# Substitutions in a minibinder for a Fagaceae zinc-binding domain protein

The target is a reverse transcriptase zinc-binding domain-containing protein from Fagaceae.

Target sequence: MQAYRVALDLQNKYPAEHSQARHDGSVWRKIWRLNVPPKVRTLLWRACSNILPTRENLQRRKVQIDPKCEICLQHPETTCHVLWECPFARDIWSVAGRRIQKSPTGTSDFFSLFRSMANRLSKQELESWAMVVWAIWGARNKFYFKKTQLQPLGIVEGAISMLNDFQRLIASQTTPCRRYQAYNLVTKN

Starting binder: DLTDDEEDKYGLQLMQLYTKYENEYKSLDDLQAAVIKEFLKNNPDLEKSKRDQLIKMFKKPAREMFQ

Predicted starting complex, target first:
């Protein structure tokens, strides 16, 4: 939250400096601005930092493990593989809507992927994208630890339902209606 | 003062340091101190104003993630 406030404070401090080109912020600021559950922001932070406990990352940290993805058996389980490129992930993305499933050019890791998507998608689309990323990680873990393979449509619908529920809850707690309050004062008599 | 690319670059370093030490300290204050110490060691030529902005920028998010 402090980084979010720092970005907001900087914007307020320099309103007269309109000569700057539009400045969408760093990857980290974009993550903080997402109106998604904190656990989803935490996942994005770890994914963009390449610190998720994927099989490749565990091998780098000296765990005795084959880095190969055990779902597809074709490639190392990197962050970008498990969340985006793996056929398992692509099946889920295929039902998530055309704008958010399209791969950007030139991405080599999850950080670059996130940055490209954040530059192309609207904030609301990026929030949906983030929820699906989080849901894919959850589905991967259920496959590995519970031997449960979830259906792609159920994964996507569950993610979007959770997003809608979260945003409805936050709106009811943090945005009192000033127009409604003013209306009540005026019409009280 | 900080560009988006500088924030991206240094933010990545900070996040990786927080993860490196997250299980070695029980207090978030001790974790943050260790991370800051190593970040400064790894970036001795970073301007003080940028360094202070980065440390401040990541302090509250780290509290959210690692507590």
């Amino acid at each position: 939250m402090q980084a979010y406030r720092v970005a907001l404070d900087l914007q307020n401090k320099y309103p007269a400096e309109h000569s700057q080109a539009r400045h969408d912020g760093s990857v980290w600021r974009k993550i903080w601005r997402l109106n998604v559950p904190p656990k989803v922001r935490t996942l994005l932070w770890r994914a963009c930092s390449n610190i998720l406990p994927t099989r490749e990352n565990l091998q780098r940290r000296k765990v005795q493990i084959d880095p190969k993805c055990e779902i597809c058996l074709q490639h190392p389980e990197t962050t970008c593989h498990v969340l985006w490129e793996c056929p398992f992930a692509r099946d889920i993305w295929s039902v998530a809507g055309r704008r958010i499933q399209k791969s950007p050019t030139g991405t080599s890791d999850f950080f670059s992927l996130f940055r490209s998507m954040a530059n192309r998608l609207s904030k609301q689309e990026l929030e949906s994208w983030a929820m699906v990323v989080w849901a894919i990680w959850g589905a991967r873990n259920k496959f590995y630890f519970k031997k449960t393979q979830l259906q792609p449509l159920g994964i996507v619908e569950g993610a979007i339902s959770m997003l809608n529920d979260f945003q409805r809850l936050i709106a009811s707690q943090t945005t009192p209606c000033r127009r409604y309050q003013a209306y009540n004062l005026v019409t009280k008599n | 003062d900080l560009t988006d690319d500088e924030e991206d670059k240094y933010g990545l370093q900070l996040m990786q340091l927080y993860t490196k030490y997250e299980n070695e300290y029980k207090s978030l204050d001790d974790l943050q101190a260790a991370v800051i110490k190593e970040f400064l060691k790894n970036n001795p030529d970073l301007e003080k104003s940028k360094r202070d902005q980065l440390i401040k920028m990541f302090k509250k998010p780290a509290r959210e993630m690692f507590q």

All structures and changes in binding described here are computed rather than measured.

## Tyrosine in place of Phe58, leucine in place of Glu64

On the binder's third helix, Phe58 packs against target Trp28 and Trp45, while Glu64 touches target Pro38 and forms a salt bridge with Arg41. Do these substitutions hurt binding?

Result: Yes, predicted binding falls sharply, and no reliable pose emerges. Losing the salt bridge or burying a hydroxyl could be responsible.

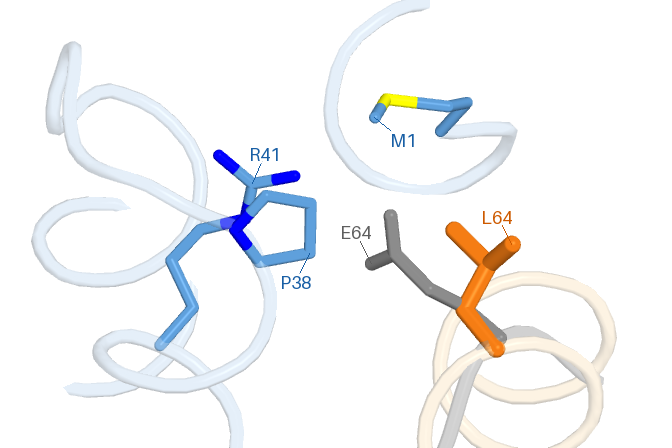
Leucine in place of Glu64 near target Pro38 and Arg41, on the earlier pose, with the old side chain gray, the new orange and target residues blue. Each close-up shows one of several predicted models, with close polar atoms joined by dashes; only those that persist from model to model count as bonds in the text.

## Arginine in place of Lys59, isoleucine in place of Met65

Binder Lys59 has no steady contact, while Met65 lies against target Thr42, Trp45 and Arg46. What does this pair do to affinity?

Result: Nothing meaningful; predicted affinity holds steady. Arg59 stays free and Ile65 only grazes target Arg46, so methionine's packing seems dispensable. The starting binder remains the best design so far.

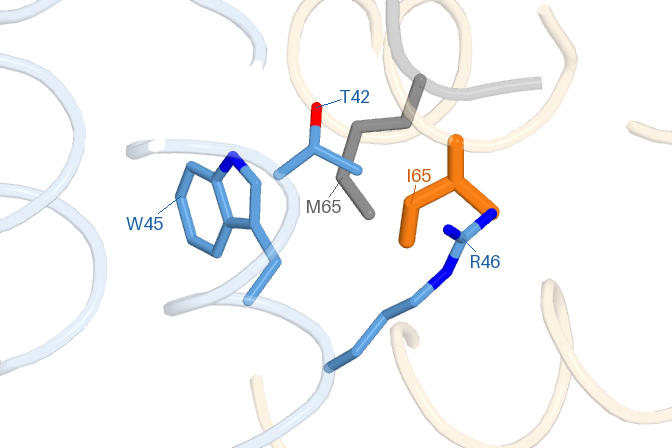
Isoleucine in place of Met65, with target Thr42, Trp45 and Arg46.

## Asparagine in place of Asp5, glutamate in place of Asp8, aspartate in place of Glu64

On the binder's first helix, Asp5 brushes target Arg115. Asp8 pairs with that arginine, hydrogen-bonds to the Val27 and Trp28 backbone, and touches Ser26 and Phe111. Binder Glu64 pairs with target Arg41. What is the impact on binding strength?

Result: Predicted strength decreases greatly, with no dependable pose. Positions 8 and 64 keep their charge, so reach may matter, though no substitution is isolated.

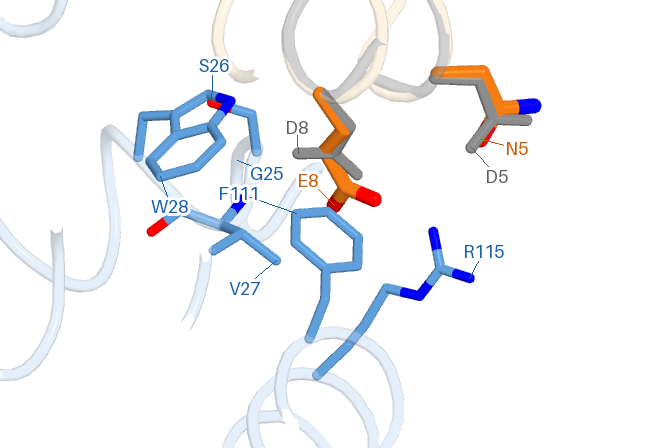
Glutamate in place of Asp8 and asparagine in place of Asp5, on the earlier pose, near target Val27, Trp28 and Arg115.

## Tyrosine in place of Met65

Binder Met65 rests on target Thr42, Trp45 and Arg46. Does tyrosine weaken or strengthen the association?

Result: It weakens it in the prediction. Tyr65 keeps those neighbours and adds target Ile51, so the contacts do not explain the loss.

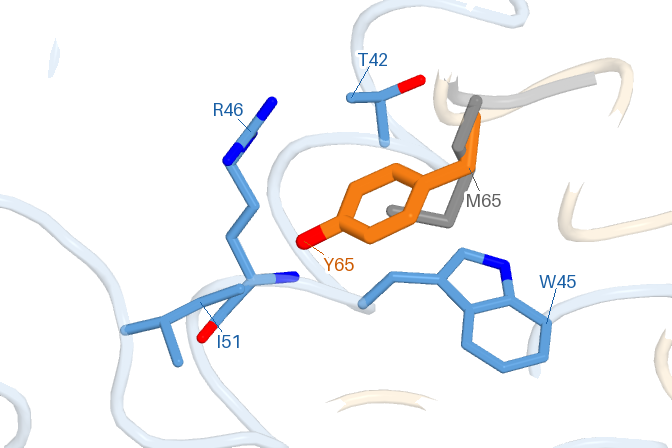
Tyrosine in place of Met65, with target Thr42, Trp45, Arg46 and Ile51.

## Serine in place of Gly11

Gly11, in the binder's first helix, lightly touches target Trp28. Does serine leave binding unchanged?

Result: No, predicted binding drops steeply, and the placement becomes uncertain. There may be no room for a side chain beside the tryptophan.

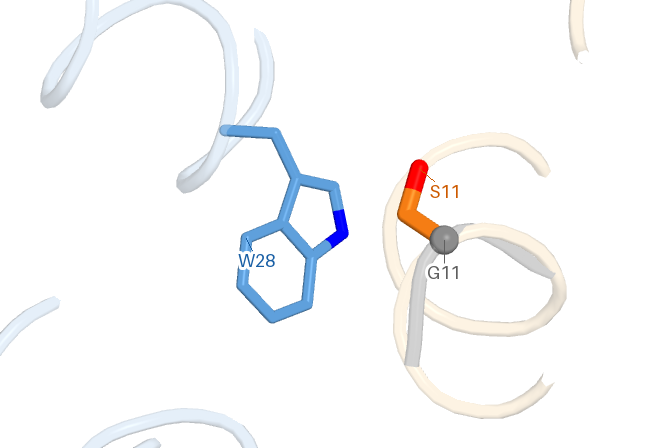
Serine in place of Gly11, on the earlier pose, beside target Trp28.

## Phenylalanine in place of Pro61, lysine in place of Arg63

In the binder's third helix, Pro61 packs against target Trp32 and Trp45, and Arg63 has no lasting contact. Do these substitutions hurt binding?

Result: No, they are predicted to help, and both carry forward. Phe61 reaches target Trp28 as well as Trp32 and Trp45, while Lys63 stays free. Binder Glu64 gains target Trp45, but Met57 and Phe58 lose packing. An aromatic ring among tryptophans is the likely benefit, though it is not tested alone.

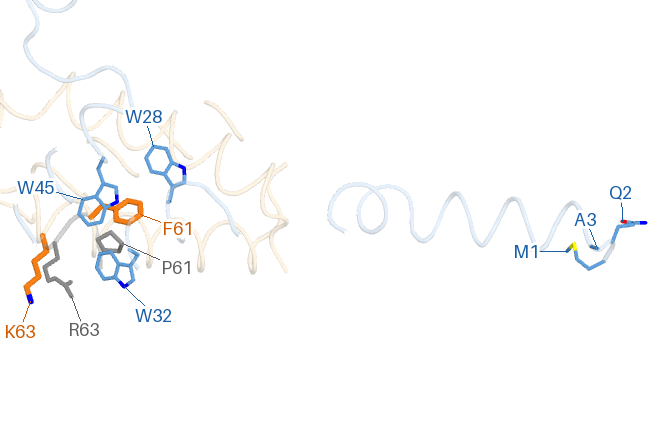
Phenylalanine in place of Pro61 and lysine in place of Arg63, with target Trp28, Trp32 and Trp45.

## Arginine in place of Met65

Binder Met65 now touches target Trp45 and Arg46. What does arginine do to affinity?

Result: It lowers predicted affinity greatly, leaving no reliable pose. Repulsion from target Arg46 is a plausible cause.

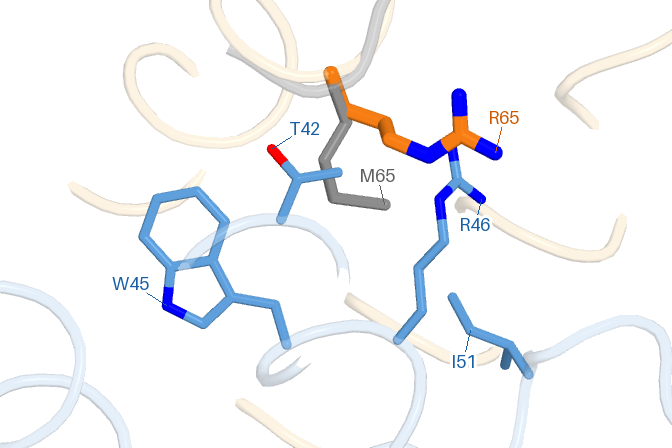
Arginine in place of Met65, on the earlier pose, near target Trp45 and Arg46.

## Tyrosine in place of Glu64

Binder Glu64 packs against target Pro38 and Trp45 and pairs with Arg41. How does tyrosine affect binding strength?

Result: Predicted strength decreases sharply. Tyr64 touches target Trp32 and hydrogen-bonds to Arg41 and the Pro38 backbone, but these contacts apparently cannot replace the salt bridge.

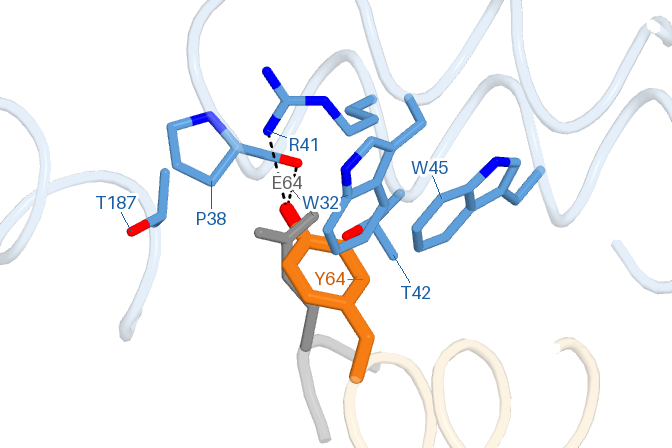
Tyrosine in place of Glu64, with target Trp32, Pro38 and Arg41.

## Isoleucine in place of Thr3

Thr3 sits in a loop before the binder's first helix, without steady target contact. Does isoleucine weaken or strengthen the association?

Result: It greatly weakens the modelled association, and no trustworthy pose remains. Contacts offer no explanation, but threonine may cap the helix, which isoleucine cannot do.

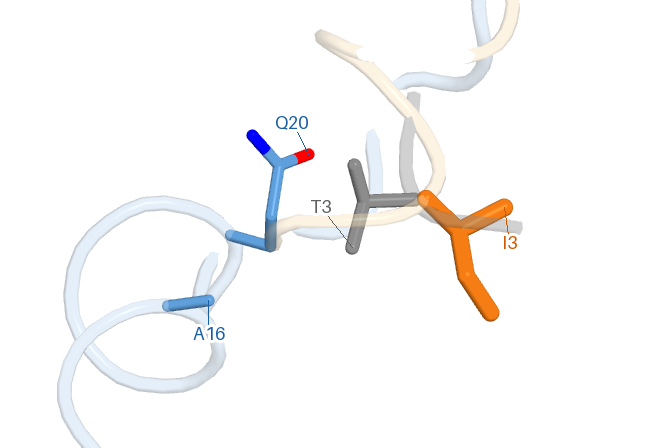
Isoleucine in place of Thr3, on the earlier pose, with target Ala16 and Gln20.

## Lysine in place of Glu64

Binder Glu64 holds its negative charge against target Arg41. Does lysine leave binding unchanged?

Result: No, predicted binding goes far down, with no settled pose. Charge reversal probably turns attraction into repulsion.

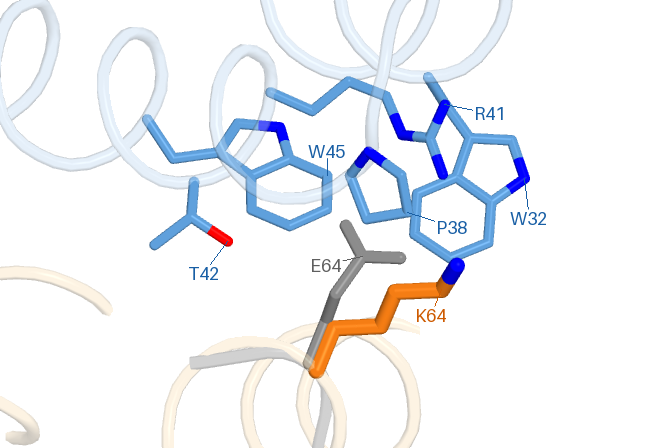
Lysine in place of Glu64, on the earlier pose, near target Pro38 and Arg41.

## Aspartate in place of Glu7, histidine in place of Asp8

Binder Glu7 pairs with target Arg29 and hydrogen-bonds to Ser26 and Trp28. Binder Asp8 bonds to the target backbone at Val27 and Trp28. Do these substitutions hurt binding?

Result: Yes, severely in the prediction, which finds no reliable pose. Either the shorter acid or the bulkier ring could disrupt this hydrogen-bond network.

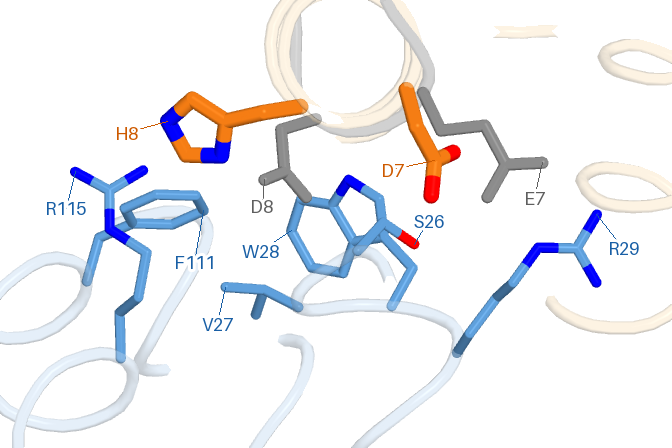
Aspartate in place of Glu7 and histidine in place of Asp8, on the earlier pose, near target Ser26, Val27, Trp28 and Arg29.

## Asparagine in place of Met15

Met15, in the binder's first helix, only skims target Trp45, Ser49 and Ile51. What does asparagine do to affinity?

Result: It raises predicted affinity, and this mutant becomes the best design so far. Asn15 hydrogen-bonds to target Trp45 and Ser49, suggesting that a short amide suits their polar groups. Binder Tyr18 gains target Trp45 as Glu64 loses it, and binder Phe61 gains target Ile31.

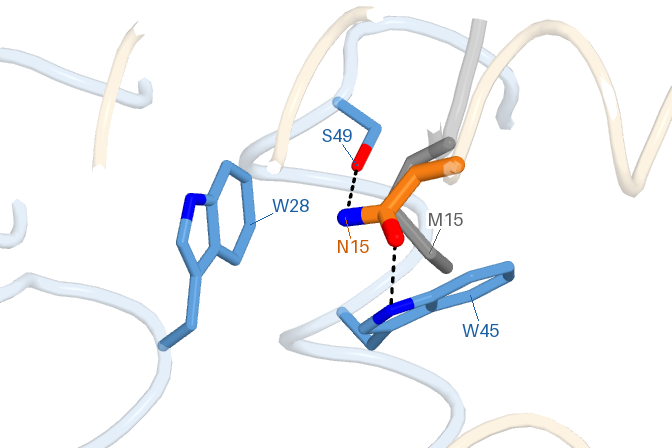
Asparagine in place of Met15, with target Trp28, Trp45 and Ser49.

## Tyrosine in place of Gly11, leucine in place of Asn15, histidine in place of Met57

Binder Gly11 and Met57 both adjoin target Trp28, while Asn15 bonds to target Trp45 and Ser49. What is the impact on binding strength?

Result: Predicted strength decreases greatly, with no dependable pose. Crowding at position 11 would fit the serine result, but leucine also cannot make asparagine's hydrogen bonds, so the cause is unresolved.

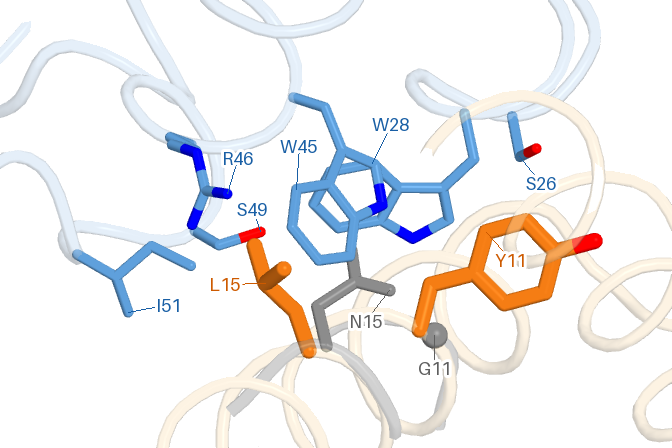
Tyrosine in place of Gly11 and leucine in place of Asn15, on the earlier pose, near target Trp28, Trp45 and Ser49.

## Phenylalanine in place of Gln32, glutamate in place of Gln53, tyrosine in place of Met65

Binder Gln32, in the second helix, and Gln53, in the third, have no steady contacts. Met65 packs against target Thr42, Trp45 and Arg46. Does this mutant weaken or strengthen the association?

Result: It greatly strengthens the predicted association, and all three substitutions carry forward. Glu53 forms a salt bridge with target Arg29, Tyr65 keeps the packing and hydrogen-bonds to target Arg46, and Phe32 makes no steady contact. Binder Thr19, Met57 and Phe58 gain packing, while Glu22 loses a salt bridge to target Arg46. Tyr65 alone was unfavorable earlier, so the gain may come from Glu53 or depend on the changed surroundings.

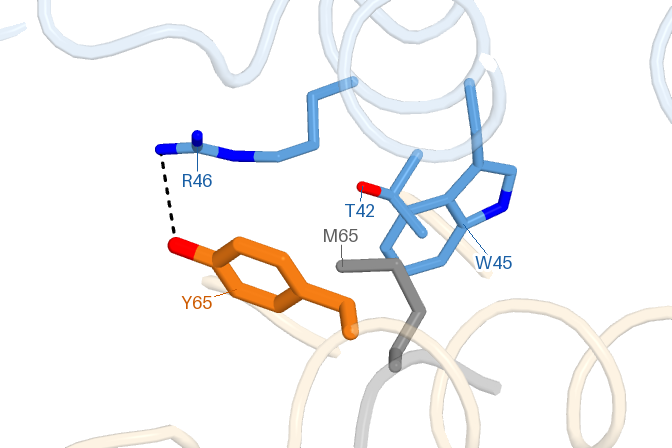
Tyrosine in place of Met65, with target Thr42, Trp45 and Arg46.

## Phenylalanine in place of Asp8

Binder Asp8 bonds to the target backbone at Val27 and Trp28, pairs with Arg115 and touches Phe111. Does phenylalanine leave binding unchanged?

Result: No, predicted binding falls steeply, and the pose becomes uncertain. Every mutant replacing Asp8 fares badly, suggesting that both its size and its charge matter.

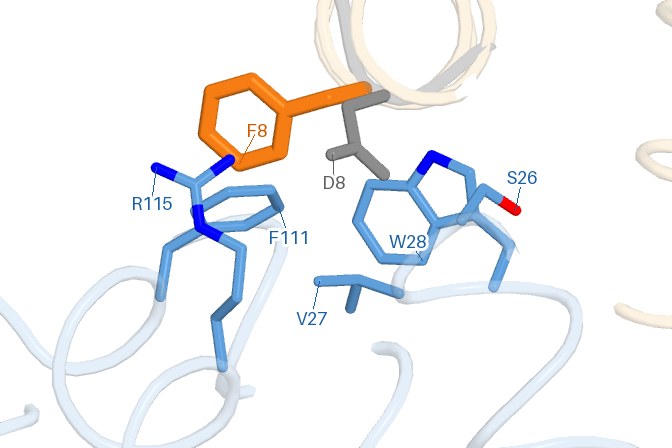
Phenylalanine in place of Asp8, on the earlier pose, near target Val27, Phe111 and Arg115.

## Methionine in place of Asn15, asparagine in place of Gln16, glutamine in place of Glu53

Binder Asn15 bonds to target Trp45 and Ser49, Gln16 to the Ser49 backbone, and Glu53 pairs with target Arg29. Do these substitutions hurt binding?

Result: Yes, predicted binding suffers heavily, with no reliable pose. Several polar links are probably disturbed together, so no single substitution can be blamed.

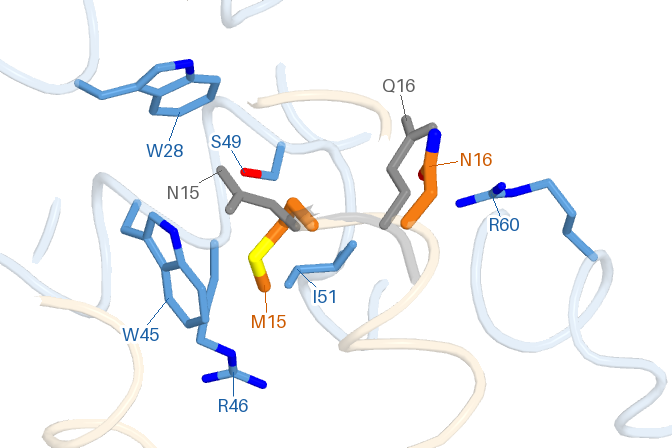
Methionine in place of Asn15 and asparagine in place of Gln16, on the earlier pose, near target Trp45 and Ser49.

## What the target wants

The best design overall carries Asn15, Phe32, Glu53, Phe61, Lys63 and Tyr65. It has a confidently modelled interface and is predicted to bind far better than the starting binder.

Final binder: DLTDDEEDKYGLQLNQLYTKYENEYKSLDDLFAAVIKEFLKNNPDLEKSKRDELIKMFKKFAKEYFQ

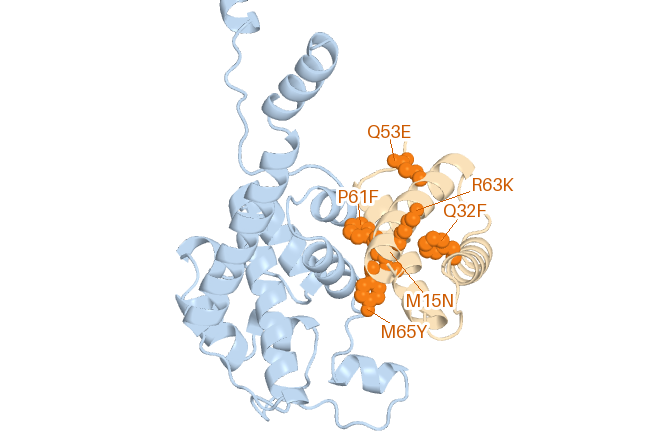
The final complex, with the target pale blue, the binder pale orange and side chains that differ from the start as orange spheres.

The predictions favor acids facing the target's arginines: binder Glu7 and Glu53 at Arg29, Asp8 at Arg115 and the nearby backbone, and Glu64 at Arg41. They favor aromatic packing by binder Phe61 among target Trp28, Trp32 and Trp45, glycine at binder position 11, and hydrogen bonds from binder Asn15 to target Trp45 and Ser49. Binder position 65 accepts methionine or isoleucine, while tyrosine appears to depend on context.

They disfavor positive charge at binder positions 64 and 65, replacing Asp8 or Glu64, adding a side chain at 11, and putting isoleucine in place of Thr3, even though that residue has no steady contact with the target.